Biochemist: A tryptophan stands out at this site, the second of an adjacent pair near the target's N-terminus. The target is UPF0235 protein F2940_03195 from an Actinomycetota bacterium, or possibly one domain of it.

Target: MNDPHLWWEGTATGMNLFVRVVPGAKKSEIAAITAEYVRIRLHAQAVEGQANAELLRFIAQWCNVRKSAVSLVNGEHARLKKVAIDGLYCPPDTTMF

Starting nanobody, numbered sequentially along its chain: QVQLVESGGGLVQAGGSLRLSCAASGFTSSSNIMYWYRQAPGKEREWVAAITSDGSIIRYADSVKGRFTISRDNAKNTVYLQMNSLKPEDTAVYYCNVLEFIDEILIKTYWGQGTQVTVSA

Predicted complex (target, then binder):
Amino acid sequence: MNDPHLWWEGTATGMNLFVRVVPGAKKSEIAAITAEYVRIRLHAQAVEGQANAELLRFIAQWCNVRKSAVSLVNGEHARLKKVAIDGLYCPPDTTMF
Amino acid sequence: QVQLVESGGGLVQAGGSLRLSCAASGFTSSSNIMYWYRQAPGKEREWVAAITSDGSIIRYADSVKGRFTISRDNAKNTVYLQMNSLKPEDTAVYYCNVLEFIDEILIKTYWGQGTQVTVSA
């Protein structure tokens, strides 16, 4: 991976997202999108496995893909996480948030 | 209203070069990311290259690294894709795509109509 990166990038099978997570929120939501990452607040305890599971669930919902299409590539223990989405080749519009 | 117009496609022999242009207009924000995508018949659309509005981040798909160069001229609101050492596998409709950052959480996405690139053996 090149440094610096964009908040998302294409792959041979779909795309990657670069995400910063904030656990312990009342609802899961996109908090900000910058050129380099998307910040997501998660309705999950600050327990690593629970936060990662909720992150993947939220991204699948946001991107309207099956949960099995979303996986954590790296950053399991880090503030900045890389998430793969198979079968989706660009992010959805975020016209609301 | 944002409009994107691609040009520069055509027929070229393998090993040749083409330069694609994407002329953009109608932005309400100076912050955006411009992308090139391509889609070959019967295949999924794939990302090719990206450049931020200030040029600070430039990225390429592995399949085109070293052969393609993305650049932009902000005075003309135009993004270019210089394609060298073209291969038959590069044959596709090439699309310009822009993500415009309206504010911290609102982005807008726009697509051009595409321009055909055909690389003959």

Structural biologist: That is the target's W8, on a strand, initially against the binder's Y35, Y37 and nearby framework. Every structure and binding outcome here is a prediction, with no measured affinity behind it.

Biochemist: What does I33->N + L99->F + I107->V do to the starting design?

Structural biologist: It is predicted to bind more weakly. Originally, CDR1's I33 rests on target L6 and A35, while CDR3's L99 and I107 meet target W7. The mutant has no reliable pose, and no edit can be singled out.

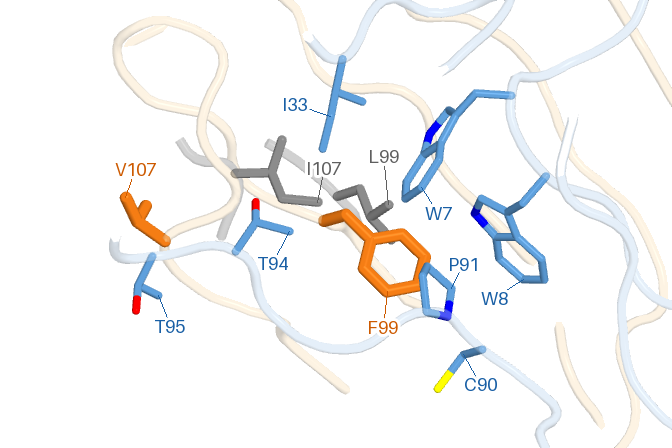
L99->F and I107->V overlaid on the starting pose near target W7, I33 and T94, with old side chains gray, new ones orange and target residues blue. Each close-up shows one of several predicted models, with close polar atoms joined by dashes; the text counts only contacts that most of the models share.

Biochemist: And A50->L, in CDR2?

Structural biologist: A predicted loss. The alanine only grazes target L6, and with leucine the complex is uncertain. There may be too little room for it.

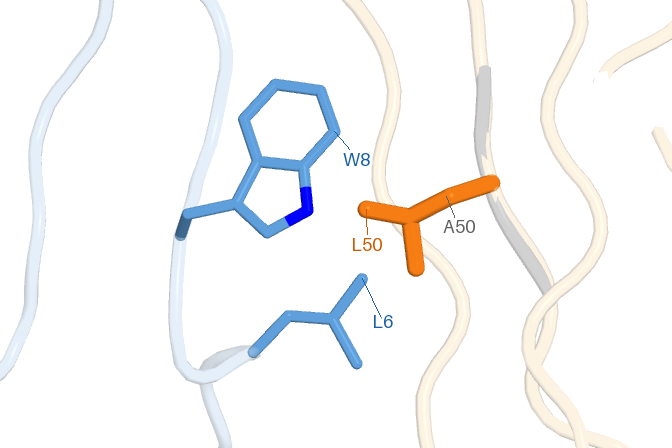
A50->L overlaid on the starting pose beside target L6 and W8.

Biochemist: How about Y35->L + R59->W + F101->V?

Structural biologist: Predicted binding is reduced. CDR1's Y35 hydrogen-bonds to target W8, CDR2's R59 lies on target L6 and forms a salt bridge with E9, and CDR3's F101 covers target I33 and T34. With all three changed, no dependable pose emerges.

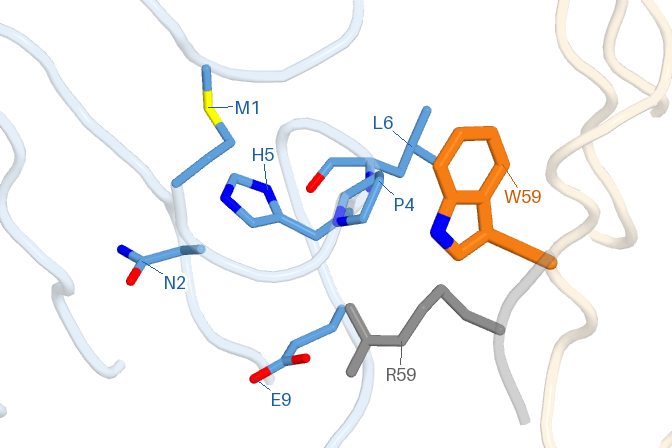
R59->W near target L6 and E9.

Biochemist: What about R59->I alone?

Structural biologist: This mutant is predicted to bind more weakly. Isoleucine offers a greasy surface for target L6 but nothing polar, which may matter, though its placement is too uncertain to tell.

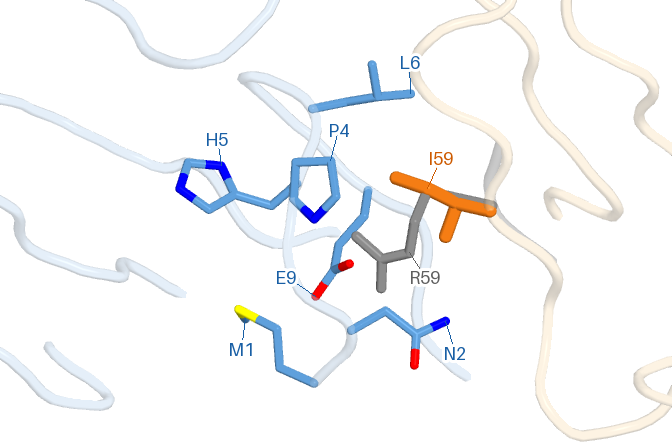
R59->I overlaid on the starting pose near target L6 and E9.

Biochemist: And I105->S, in CDR3?

Structural biologist: That brings a predicted loss. The isoleucine leans on target F97, and a small polar serine probably gives up that hydrophobic contact. The mutant's pose is unresolved.

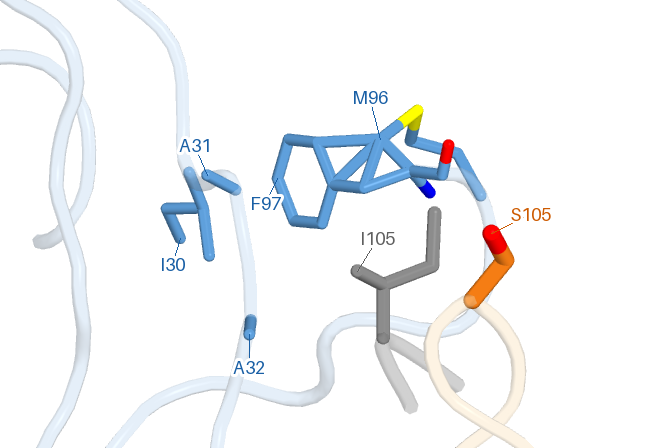
I105->S overlaid on the starting pose near target A32 and F97.

Biochemist: What happens with R59->K + F101->Q + L106->F?

Structural biologist: Predicted binding is reduced, with no trustworthy pose. Lysine keeps the charge, but glutamine removes the ring over target I33 and T34, and phenylalanine adds bulk where CDR3's L106 meets target T95. Any of them could be responsible.

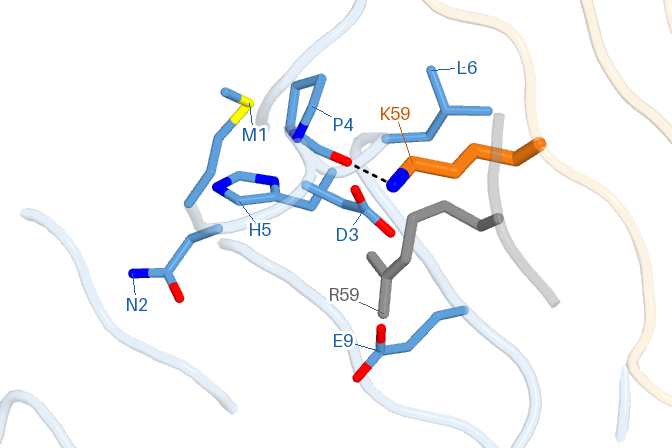
R59->K near target L6 and E9.

Biochemist: And L99->R + L106->N + T109->P?

Structural biologist: A predicted loss, so the starting design remains the incumbent. Leucines against target W7 and T95 become polar, and proline restricts the CDR3 backbone where T109 skims target D93. Without a credible pose, these effects can't be separated.

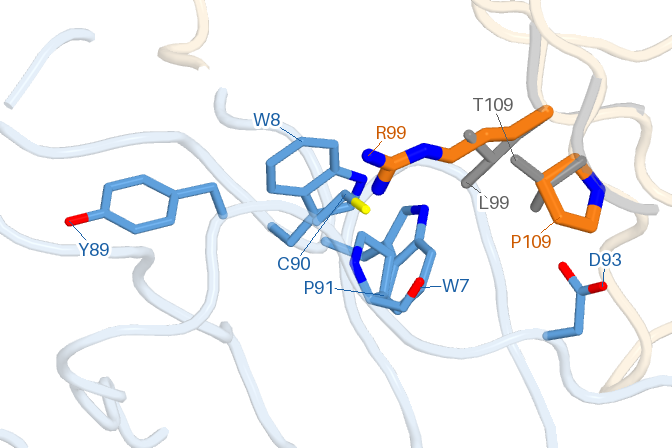
L99->R and T109->P overlaid on the starting pose near target W7 and D93.

Biochemist: What does R59->Q do?

Structural biologist: It is predicted to bind far more tightly and becomes the incumbent. Glutamine keeps the contact with target L6 and gives up the salt bridge to E9, so that bridge looks dispensable. The pose shifts: binder L106 forms a backbone hydrogen bond with target I33, I105 settles on target A32, and F101 moves from target I33 to A35. The framework lets go of target W8 at Y37 and of target Y89 at E44. A neutral polar side chain may allow a seating that arginine and isoleucine don't.

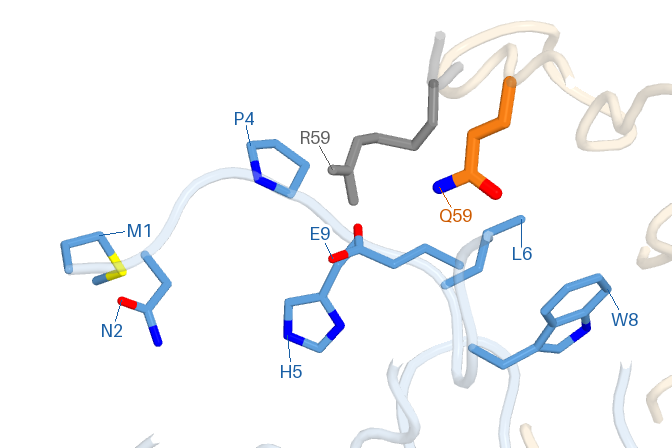
R59->Q near target L6, W8 and E9.

Biochemist: On that background, Y35->I?

Structural biologist: Predicted binding is improved, and this is the new incumbent. Tyrosine's hydrogen bonds to target W7 and W8 go, as does the contact of binder L99 with W7, but isoleucine still packs against W8. The smaller side chain may let the framework approach: Y37 gains target P91, E46 reaches target Y89, and W47 pairs with the Y89 backbone. Leucine here came with other edits, so it offers no fair comparison.

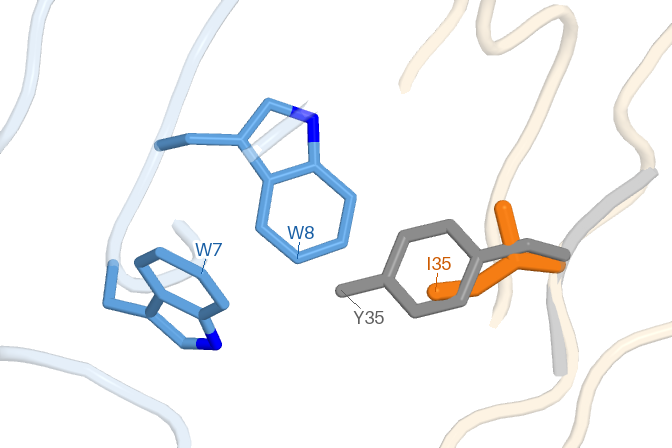
Y35->I beside target W7 and W8.

Biochemist: How does L99->F + F101->H + I107->G fare?

Structural biologist: A large predicted loss. Binder F99 reaches target W7 and I33, H101 takes target I33 in place of T34 and A35, and G107 hydrogen-bonds to target T94. However, the pose shifts, pulling binder I33 off target A35 and breaking the framework's packing on target P91. The new contacts apparently don't repay those lost.

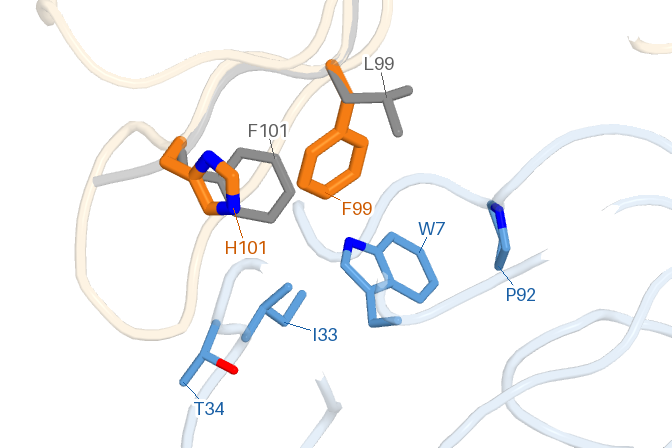
L99->F and F101->H near target W7, I33 and T34, with the old binder overlaid on the new pose.

Biochemist: And E104->H + I105->N + T109->I?

Structural biologist: Predicted binding is sharply reduced, and the pose becomes unreliable. Binder E104 and T109 only brush the target, whereas I105 sits on target A32. That makes the polar asparagine a suspect, though it isn't isolated.

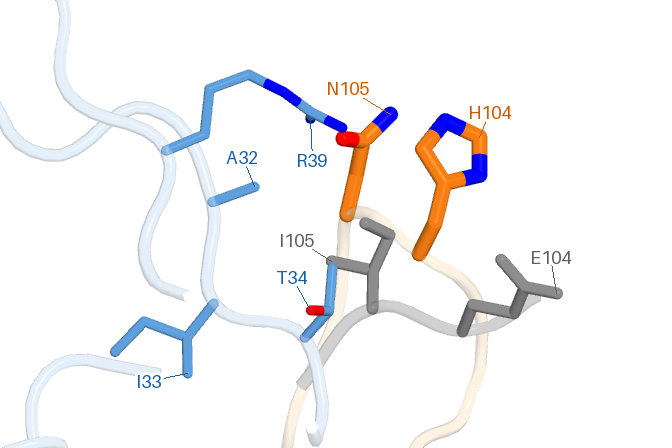
E104->H and I105->N overlaid on the incumbent's pose near target A32, I33 and T34.

Biochemist: What about S30->D, in CDR1?

Structural biologist: Predicted binding is essentially unchanged, and the incumbent stays. Neither side chain makes lasting contact with the target.

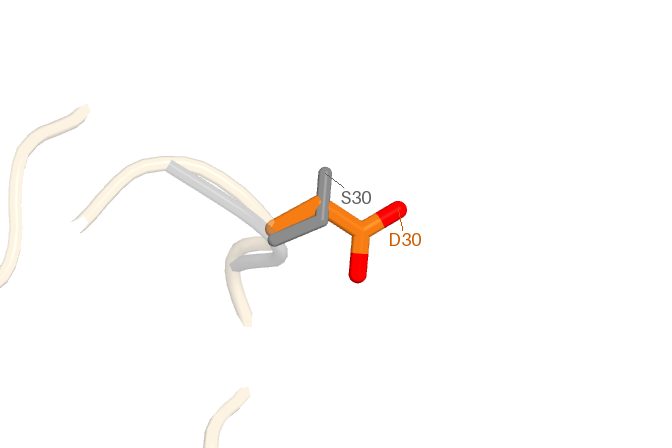
S30->D, with no target residue close enough to draw.

Biochemist: And I105->L?

Structural biologist: It is predicted to bind much more weakly. Leucine lands on target A31 instead of A32. The backbone hydrogen bond to target I33 passes from binder L106 to E104, F101 leaves target A35, and framework D62 leaves target A12. Leucine is similarly hydrophobic, so its different branching probably puts the loop out of register.

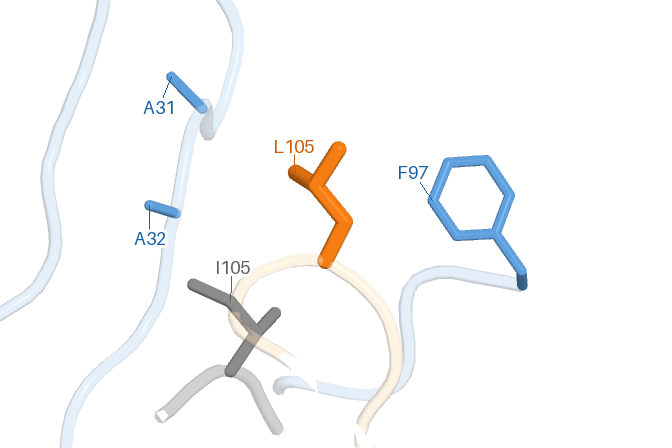
I105->L near target A31, A32 and F97, with the old binder overlaid on the new pose.

Biochemist: What does E104->G give?

Structural biologist: No real change in predicted binding, so it isn't kept. Like glutamate, glycine stays at the fringe of target I33, T34 and A35, suggesting that this side chain contributes little. Binder W47 loses target G10 without evident cost.

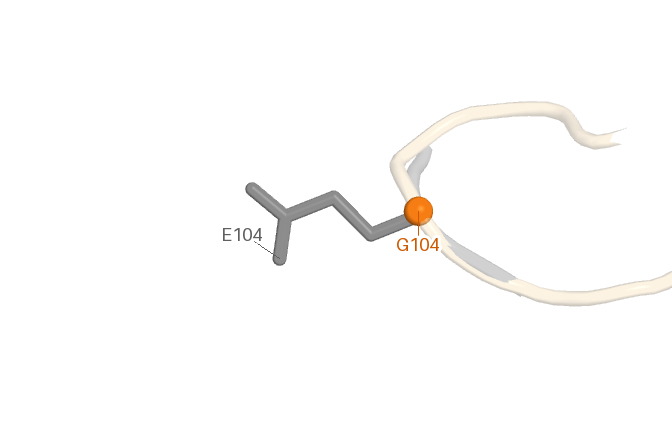
E104->G, with no target residue near enough to be shown.

Biochemist: And E104->D + I105->V + T109->G?

Structural biologist: A predicted gain, and all three are carried forward. Valine keeps isoleucine's beta branch and its seat on target A32, while D104 and G109 remain peripheral. Binder L99 regains target W7, L106 trades target T94 for D93 and T95, and W47 leaves target G10. CDR3 may sit more snugly, but the credit belongs to the set.

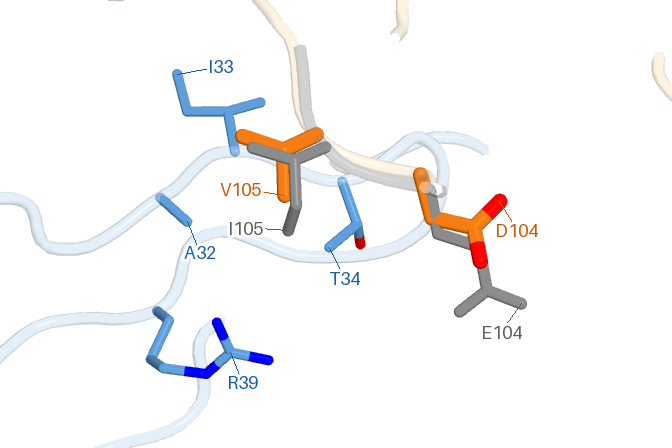
E104->D and I105->V near target A32, I33 and T34.

Biochemist: How about I33->P + I57->L + L99->H?

Structural biologist: That is a large predicted loss, with no convincing pose. Binder I33 and CDR2's I57 both pack against target L6, I57 also covers target P4 and H5, and L99 meets target W7. Disturbing this hydrophobic patch is a plausible cause, though the edits' shares are unknown.

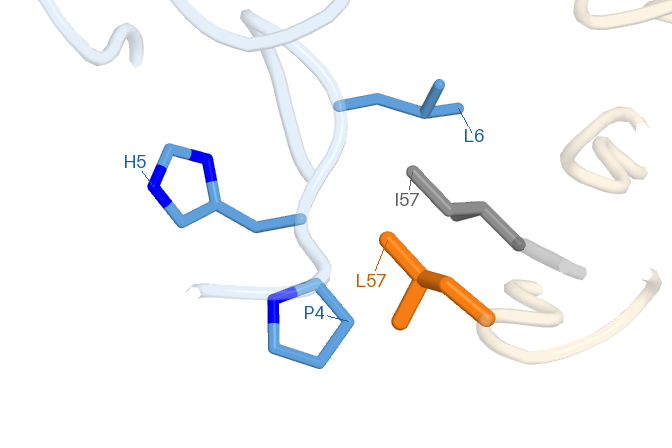
I57->L near target P4, H5 and L6.

Biochemist: Which design is best overall?

Structural biologist: The one carrying Y35->I + R59->Q + E104->D + I105->V + T109->G. It has a confidently modelled interface and is predicted to bind far more tightly than the start.

Final sequence: QVQLVESGGGLVQAGGSLRLSCAASGFTSSSNIMIWYRQAPGKEREWVAAITSDGSIIQYADSVKGRFTISRDNAKNTVYLQMNSLKPEDTAVYYCNVLEFIDDVLIKGYWGQGTQVTVSA

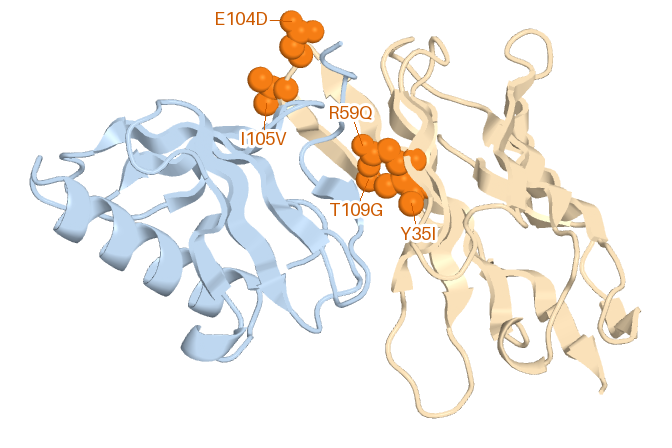
The final complex, with the target pale blue, the binder pale orange and side chains that differ from the start as orange spheres.

Biochemist: So what does this target want from a binder?

Structural biologist: The predictions favor hydrophobic cover for its N-terminal stretch: binder I35, W47 and A50 around W8, L99 on W7, and I33 and I57 on L6. At binder position 59 they favor glutamine, which in the final model hydrogen-bonds to the backbone of target L6 and W8. Framework Y37, E46, W47 and W111 hold the target's loop from Y89 to M96.

In CDR3, they favor a beta-branched hydrophobic residue at 105 against target A32, F101 over target T34 and A35, and L106 pairing with the backbone of target I33. Binder positions 30 and 104 appear tolerant. The predictions argue against leucine at 50, isoleucine at 59, serine or leucine at 105, and changes that pull CDR3 out of register with the target's strand.